Let's begin with the starting design, an 89-residue minibinder with four helices, many acidic side chains and a stretch rich in tyrosine. How it sits on its target is an open question, because the modelling cannot place it with confidence. That target is a bacterial protein known as large polyvalent protein-associated domain-containing protein.

Here is the target sequence: MPYKTKSAKFSGTSLKDAGKNARRIYNKVIVNTKRKPFVRSAYFKNEKIFFDYFWDHLKQKGPKARFKRLQFFEAAVELIKNSKAAPALDRRSDKNEILYRFEGIIKNSNEKFYVQIKENKKNGNKYFMSCFPDQ

And here is the starting binder: SPDFIVDIDEEDKAKLKAVFDKFEAARDAGDTEAAKRLFRELLDLDDEVVFGVDPYPPSYGGYYYYDYYYENNPYDEENIEFLKALFAQ

Nothing here is measured in an experiment; every structure and every effect on binding is a computed prediction. Each trial makes one or more replacements in the best design so far, which we'll call the parent sequence, and is judged against it.

## Trial 1: D54S and N79T

Were the binder to take on D54S and N79T, the predicted result would be a loss of binding. A loop aspartate becomes serine, and an asparagine in helix 4 becomes threonine. Neither version has a reliable placement, so we have no contacts to explain the loss, and we keep the parent sequence.

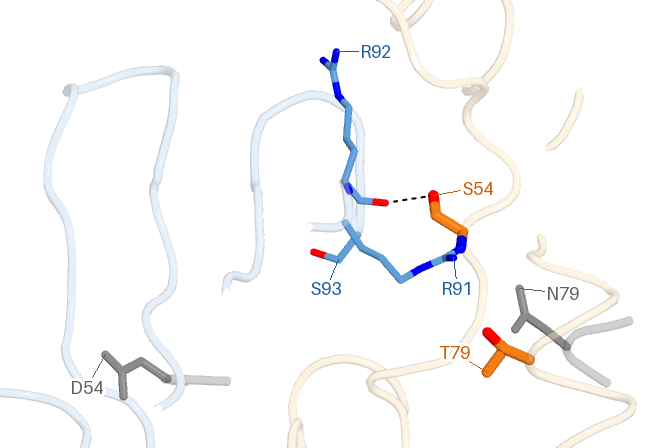
D54S and N79T near target Arg91, Arg92 and Ser93, with the parent overlaid on the variant's pose, old side chains gray, new ones orange and target residues blue. The close-ups each come from a single predicted structure, whose polar contacts are dashed; the discussion ignores those that don't recur across predictions.

## Trial 2: Y66E and E78F

A note on Y66E with E78F: predicted binding goes down. The binder trades a ring for an acid in helix 3 and does the reverse in helix 4. Its position remains uncertain, and we cannot separate the two effects, so both replacements are dropped.

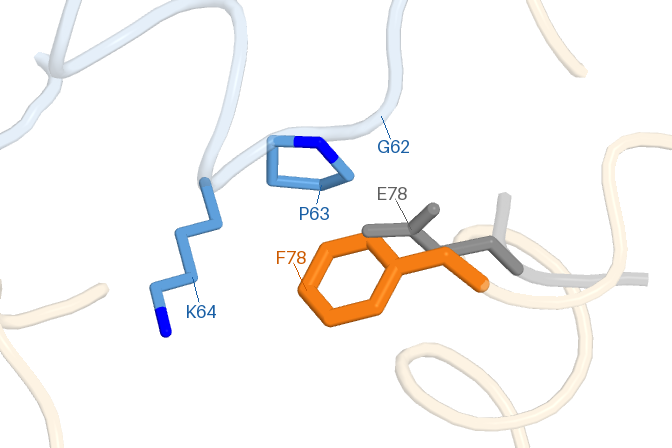
E78F beside target Gly62, Pro63 and Lys64.

## Trial 3: D76L

It is D76L that we consider next, and computed binding worsens. A charged side chain in the binder's fourth helix becomes hydrophobic, but without a trustworthy complex the cause stays unclear. Asp76 stays.

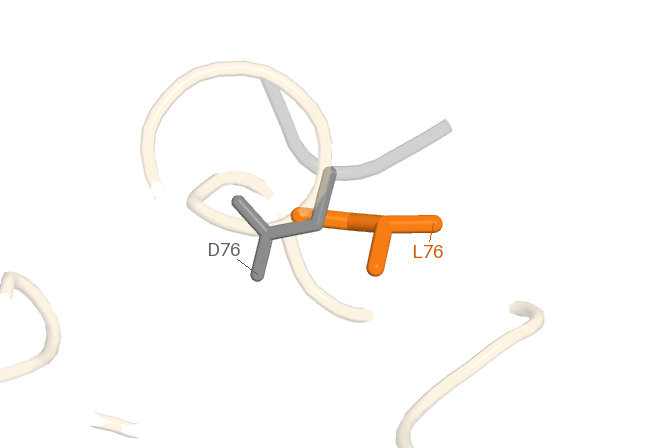
D76L, with the parent overlaid on the variant's pose and no target residue nearby.

## Trial 4: P58L

For variant P58L, predicted affinity is lower than for the parent sequence. Proline restricts the backbone, so leucine may loosen this binder loop. That is an inference from chemistry alone, since neither design docks convincingly. We keep the proline.

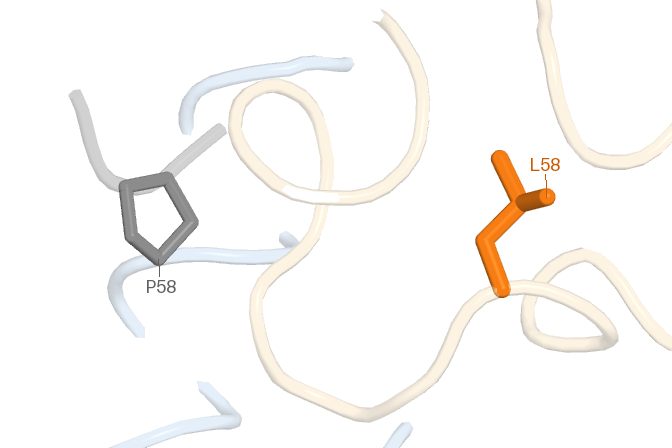
P58L, with the parent superposed on the variant's pose and no target residue in range.

## Trial 5: G52Q

G52Q appears, in the calculation, to impair binding. Binder Gly52 lies in the loop just after helix 2, and glycine can make turns that other residues find costly. Glutamine may hinder such a turn, though we have no dependable contacts to consult. The replacement is set aside.

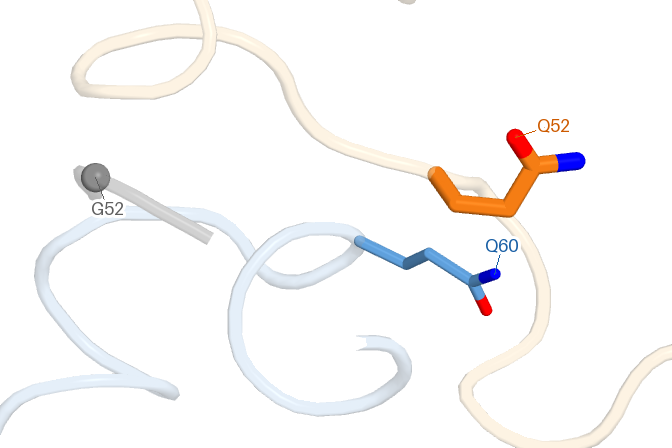
G52Q near target Gln60, with the parent overlaid on the variant's pose.

## Trial 6: F51R

So here's the deal with F51R: it is predicted to bind worse. An aromatic ring at the end of the binder's second helix gives way to a flexible, positive side chain. Losing hydrophobic surface may matter, but the placement is unresolved either way. Our parent sequence is still the starting design.

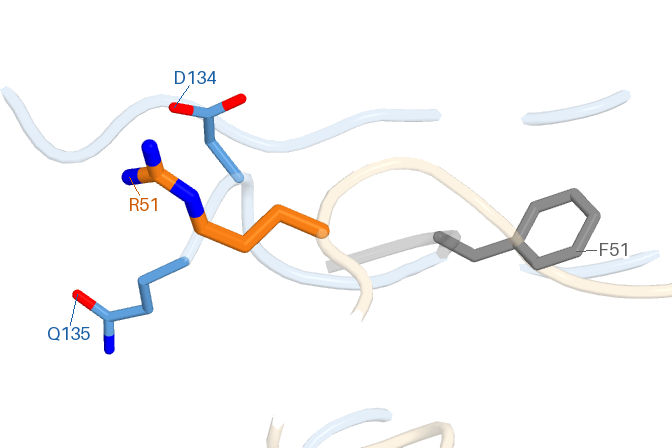
F51R near target Asp134 and Gln135, with the parent overlaid on the variant's pose.

## Trial 7: D47N

Were the binder to take on D47N, we would expect an improvement in binding. The complex now has a credible arrangement, in which Asn47, on binder helix 2, hydrogen bonds to target Arg66.

You might think an aspartate would suit an arginine better. But the binder already has Asp44, Asp46 and Glu48 close by, and a neutral amide may ease that crowding of charge while staying small and polar. We carry D47N forward.

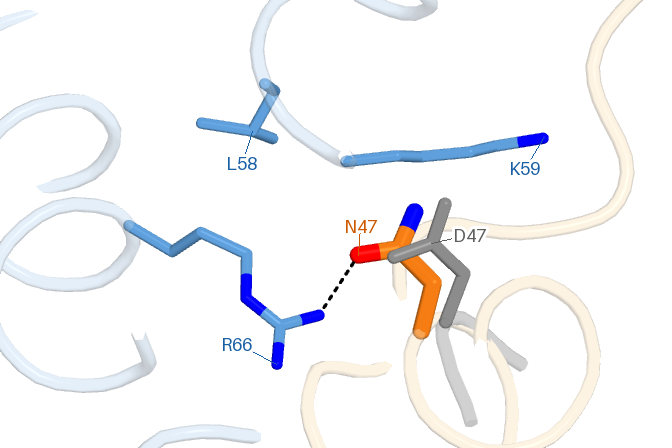
D47N among target Leu58, Lys59 and Arg66.

## Trial 8: F4Q and S59Y

A note on F4Q with S59Y: predicted binding goes down sharply. In the parent sequence, binder Phe4 rests against target Leu15, Pro63, Lys64 and Phe67, while Ser59, in another binder loop, only grazes target Asp52. The variant can no longer be placed reliably. Taking a ring out of that largely hydrophobic patch is a plausible cause, although the bulky tyrosine could also contribute. Neither is kept.

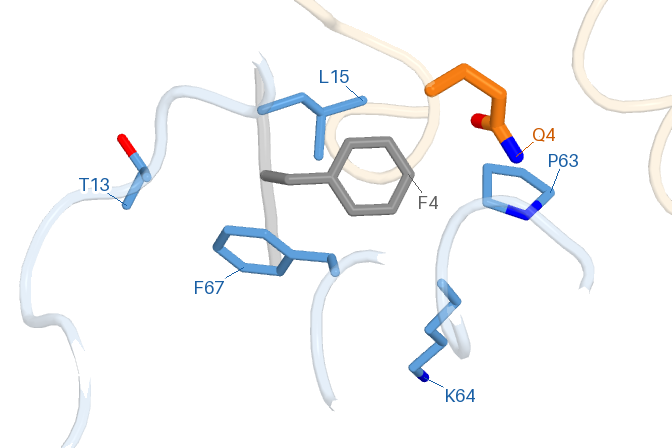
F4Q overlaid on the parent's pose, among target Thr13, Leu15, Pro63, Lys64 and Phe67.

## Trial 9: D54P

Now it is the turn of D54P, and modelled binding improves greatly. Binder Asp54 has no lasting contact with the target, whereas Pro54 lies against target Arg23. Proline offers a small nonpolar surface and probably stiffens the loop in a useful shape.

Recall that serine here fared worse, which hints that removing the charge is not enough, though that trial had a second replacement and a different parent. D54P joins the parent sequence.

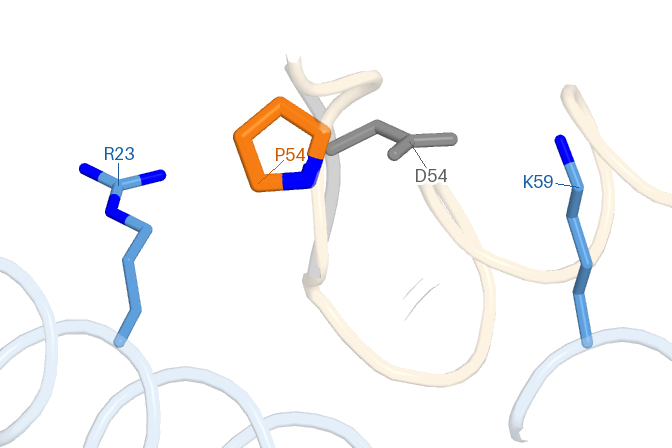
D54P with target Arg23 and Lys59.

## Trial 10: L43I

For variant L43I, computed affinity is similar to that of the parent sequence. Leu43, in binder helix 2, just brushes target Lys59, and isoleucine leans on it more fully. The two side chains are alike in size and hydrophobicity, and the closer contact brings no evident benefit. Leucine stays.

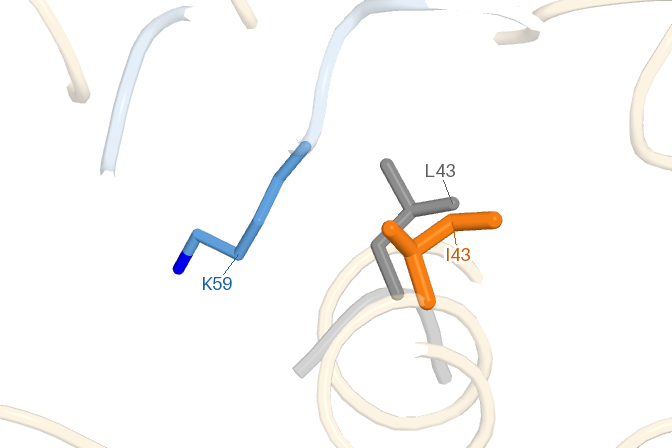
L43I beside target Lys59.

## Trial 11: S1Q

S1Q appears to have essentially no effect on predicted binding. This is the binder's first residue, and neither serine nor glutamine keeps hold of the target. Presumably either polar group is comfortable in water. The parent sequence is unchanged.

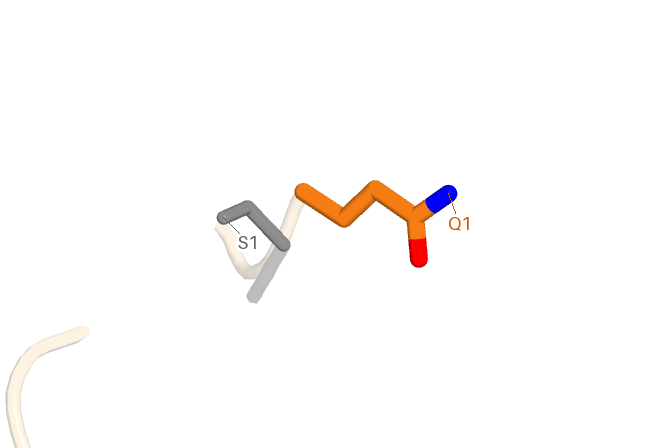
S1Q, with no target residue close enough to draw.

## Trial 12: G61M

Here's the deal with G61M: it is modelled to bind about the same. Gly61, in a binder loop, scarcely reaches target Tyr53, while methionine settles against it. The added packing may be offset by the cost of ordering a flexible side chain, but the contacts don't tell us. We retain glycine.

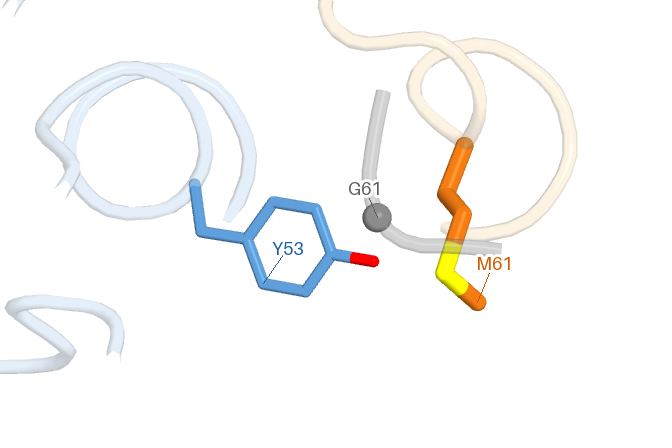
G61M beside target Tyr53, with the parent overlaid on the variant's pose.

## Trial 13: D46A and N47W

Were the binder to take on D46A and N47W, the predicted result would be a large loss of binding. In the parent's helix 2, Asp46 forms a salt bridge with target Arg66, and Asn47 hydrogen bonds to that same arginine while lying against target Lys59.

The variant has no well-defined position on the target. Alanine cannot make the salt bridge, and tryptophan may be too large for the space, so either could be responsible. Both are discarded.

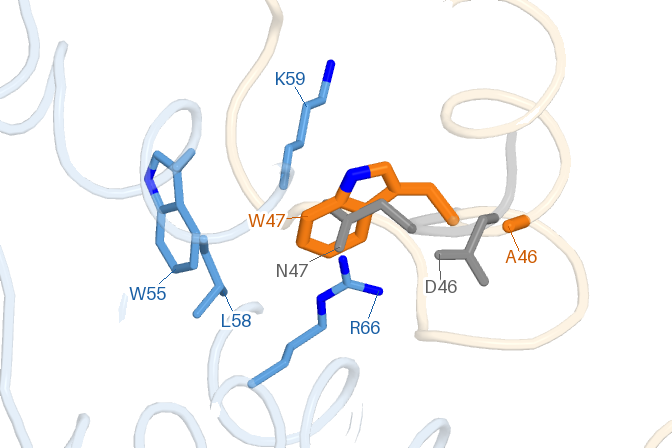
D46A and N47W near target Trp55, Leu58, Lys59 and Arg66.

## Trial 14: V50F

A note on V50F: computed binding falls steeply. Val50, in binder helix 2, makes a main-chain hydrogen bond with the backbone of target Lys16. With phenylalanine, the docking becomes uncertain. A backbone bond needs the two chains close together, and the larger side chain probably prevents that approach. Valine stays.

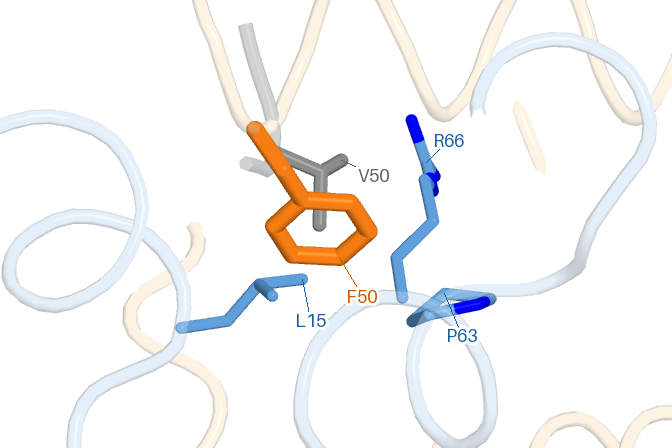
V50F among target Leu15, Pro63 and Arg66.

## Trial 15: V53L and D76L

It is V53L with D76L that we look at here, and predicted binding improves. Val53, in the binder loop after helix 2, contacts target Gly19 and Trp55. The longer leucine keeps both and reaches target Leu70 too. In binder helix 4, Asp76 skims target Gln60, Lys61 and Gly62, whereas Leu76 has no persistent contact.

Other contacts adjust. Binder Asn73 gains a hydrogen bond to the backbone of target Gln60, and binder Tyr75 comes to rest on target Lys61 and Gly62. Meanwhile, binder Asn47 loses its bond to target Arg66, and binder Glu78 leaves target Gly62.

Fuller hydrophobic packing by Leu53 is an appealing explanation, especially as D76L alone fared worse. But that was in a different parent sequence, so we cannot assign the credit. Both go forward.

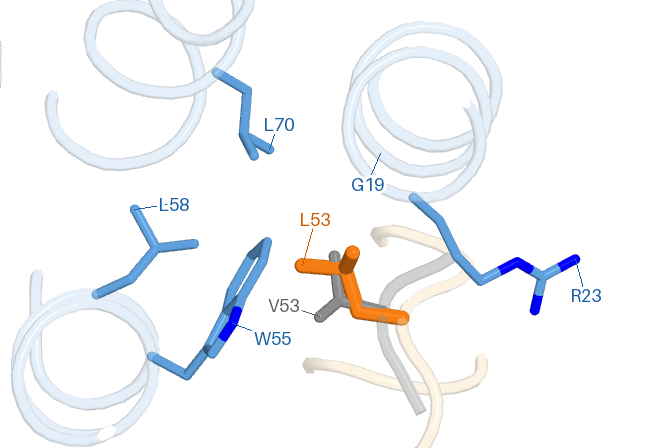
V53L among target Gly19, Arg23, Trp55, Leu58 and Leu70.

## Trial 16: G52A

For variant G52A, predicted affinity is far lower than for the parent sequence. Binder Gly52 makes only glancing contact with target Lys16, Lys20 and Arg23, yet adding a methyl group leaves the complex unresolved. Glutamine also fared worse here, so the loop probably needs glycine's backbone freedom or its small size. We keep it.

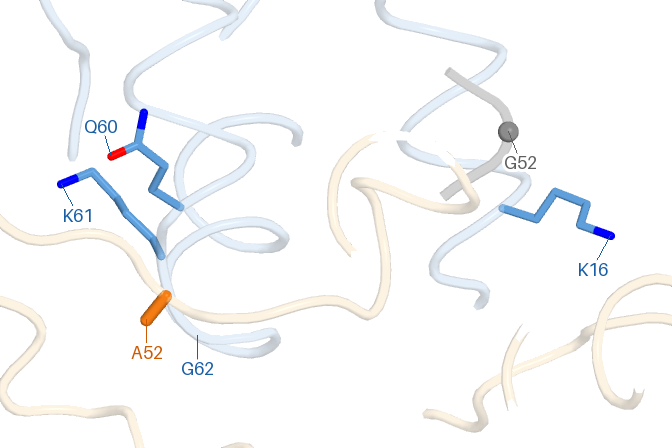
G52A overlaid on the parent's pose, with target Lys16, Gln60, Lys61 and Gly62.

## Trial 17: N47D

N47D, which restores the starting residue, appears to impair modelled binding severely. Binder Asn47 lies against target Lys59; with aspartate, the binder shifts and this residue hydrogen bonds to target His57 instead. Binder Asp7 loses its backbone hydrogen bond to target Lys16, and binder Ser59 and Tyr60 come away from target Tyr53 and Lys36, respectively.

Notice that the parent sequence already lacks the bond from Asn47 to target Arg66. The preference for asparagine may therefore owe more to avoiding a negative charge than to that bond. Asn47 stays.

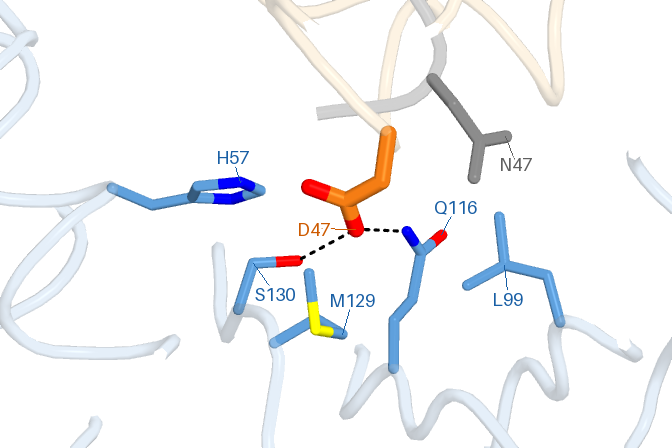
N47D near target His57, Leu99, Gln116, Met129 and Ser130, with the parent overlaid on the variant's pose.

## Trial 18: S1Q

So here's the deal with S1Q in the current parent sequence: it is predicted to bind about the same. As before, the tip of the binder makes no stable contact with either side chain, and we keep serine.

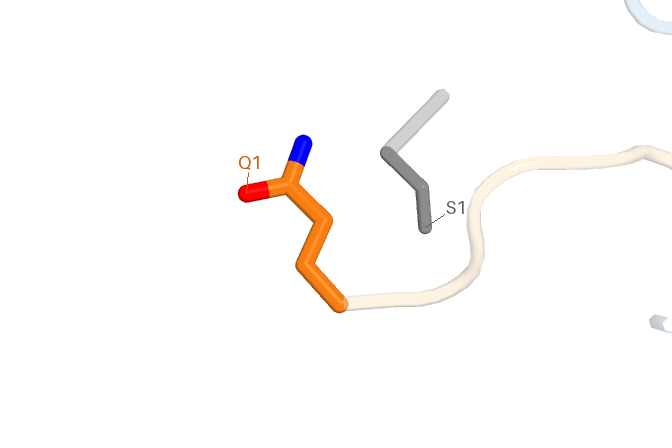
S1Q, with the parent overlaid on the variant's pose and no target residue nearby.

## What this target wants

The best design overall comes from trial 15 and carries D47N, V53L, D54P and D76L. It is predicted to bind far better than the start, and its interface is modelled with confidence.

Here is its sequence: SPDFIVDIDEEDKAKLKAVFDKFEAARDAGDTEAAKRLFRELLDLDNEVVFGLPPYPPSYGGYYYYDYYYENNPYLEENIEFLKALFAQ

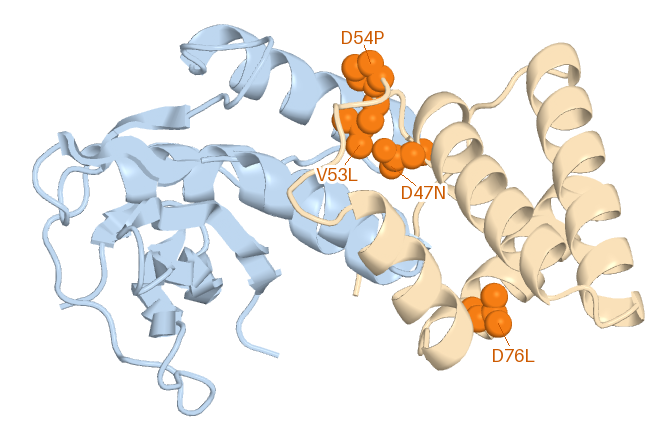
The whole final complex, with the target pale blue, the binder pale orange and the side chains that differ from the start as orange spheres.

The predictions favor hydrophobic cover over two neighbouring parts of the target. Binder Phe4, Phe51 and Phe82 gather around target Leu15 and Pro63, and variants that put polar residues at 4 or 51 fare worse. Next door, binder Leu53 reaches target Trp55 and Leu70, binder Pro54 meets target Arg23, and binder Tyr56 lies on target Tyr26 and Trp55. That loop does best with glycine at 52, an aliphatic side chain at 53 and proline at 54.

Polar contacts surround this packing. Binder Ile5 pairs its backbone with target Thr13 and Leu15, as binder Val50 does with target Lys16. Binder Asp44 and Asp46 form salt bridges with target Lys59 and Arg66, respectively, and tyrosines from binder helices 3 and 4 line the target around Gln60 and Lys61, although these are not tested individually.

The predictions argue against a negative charge at binder position 47, where a small neutral amide does best, and against added bulk at 50 or 52. Extra contact at 43 or 61 brings no clear gain. Although this site is rich in lysine and arginine, the favored binder places its acids selectively, covers the hydrophobic patches, and keeps its side chains small where the chains draw close.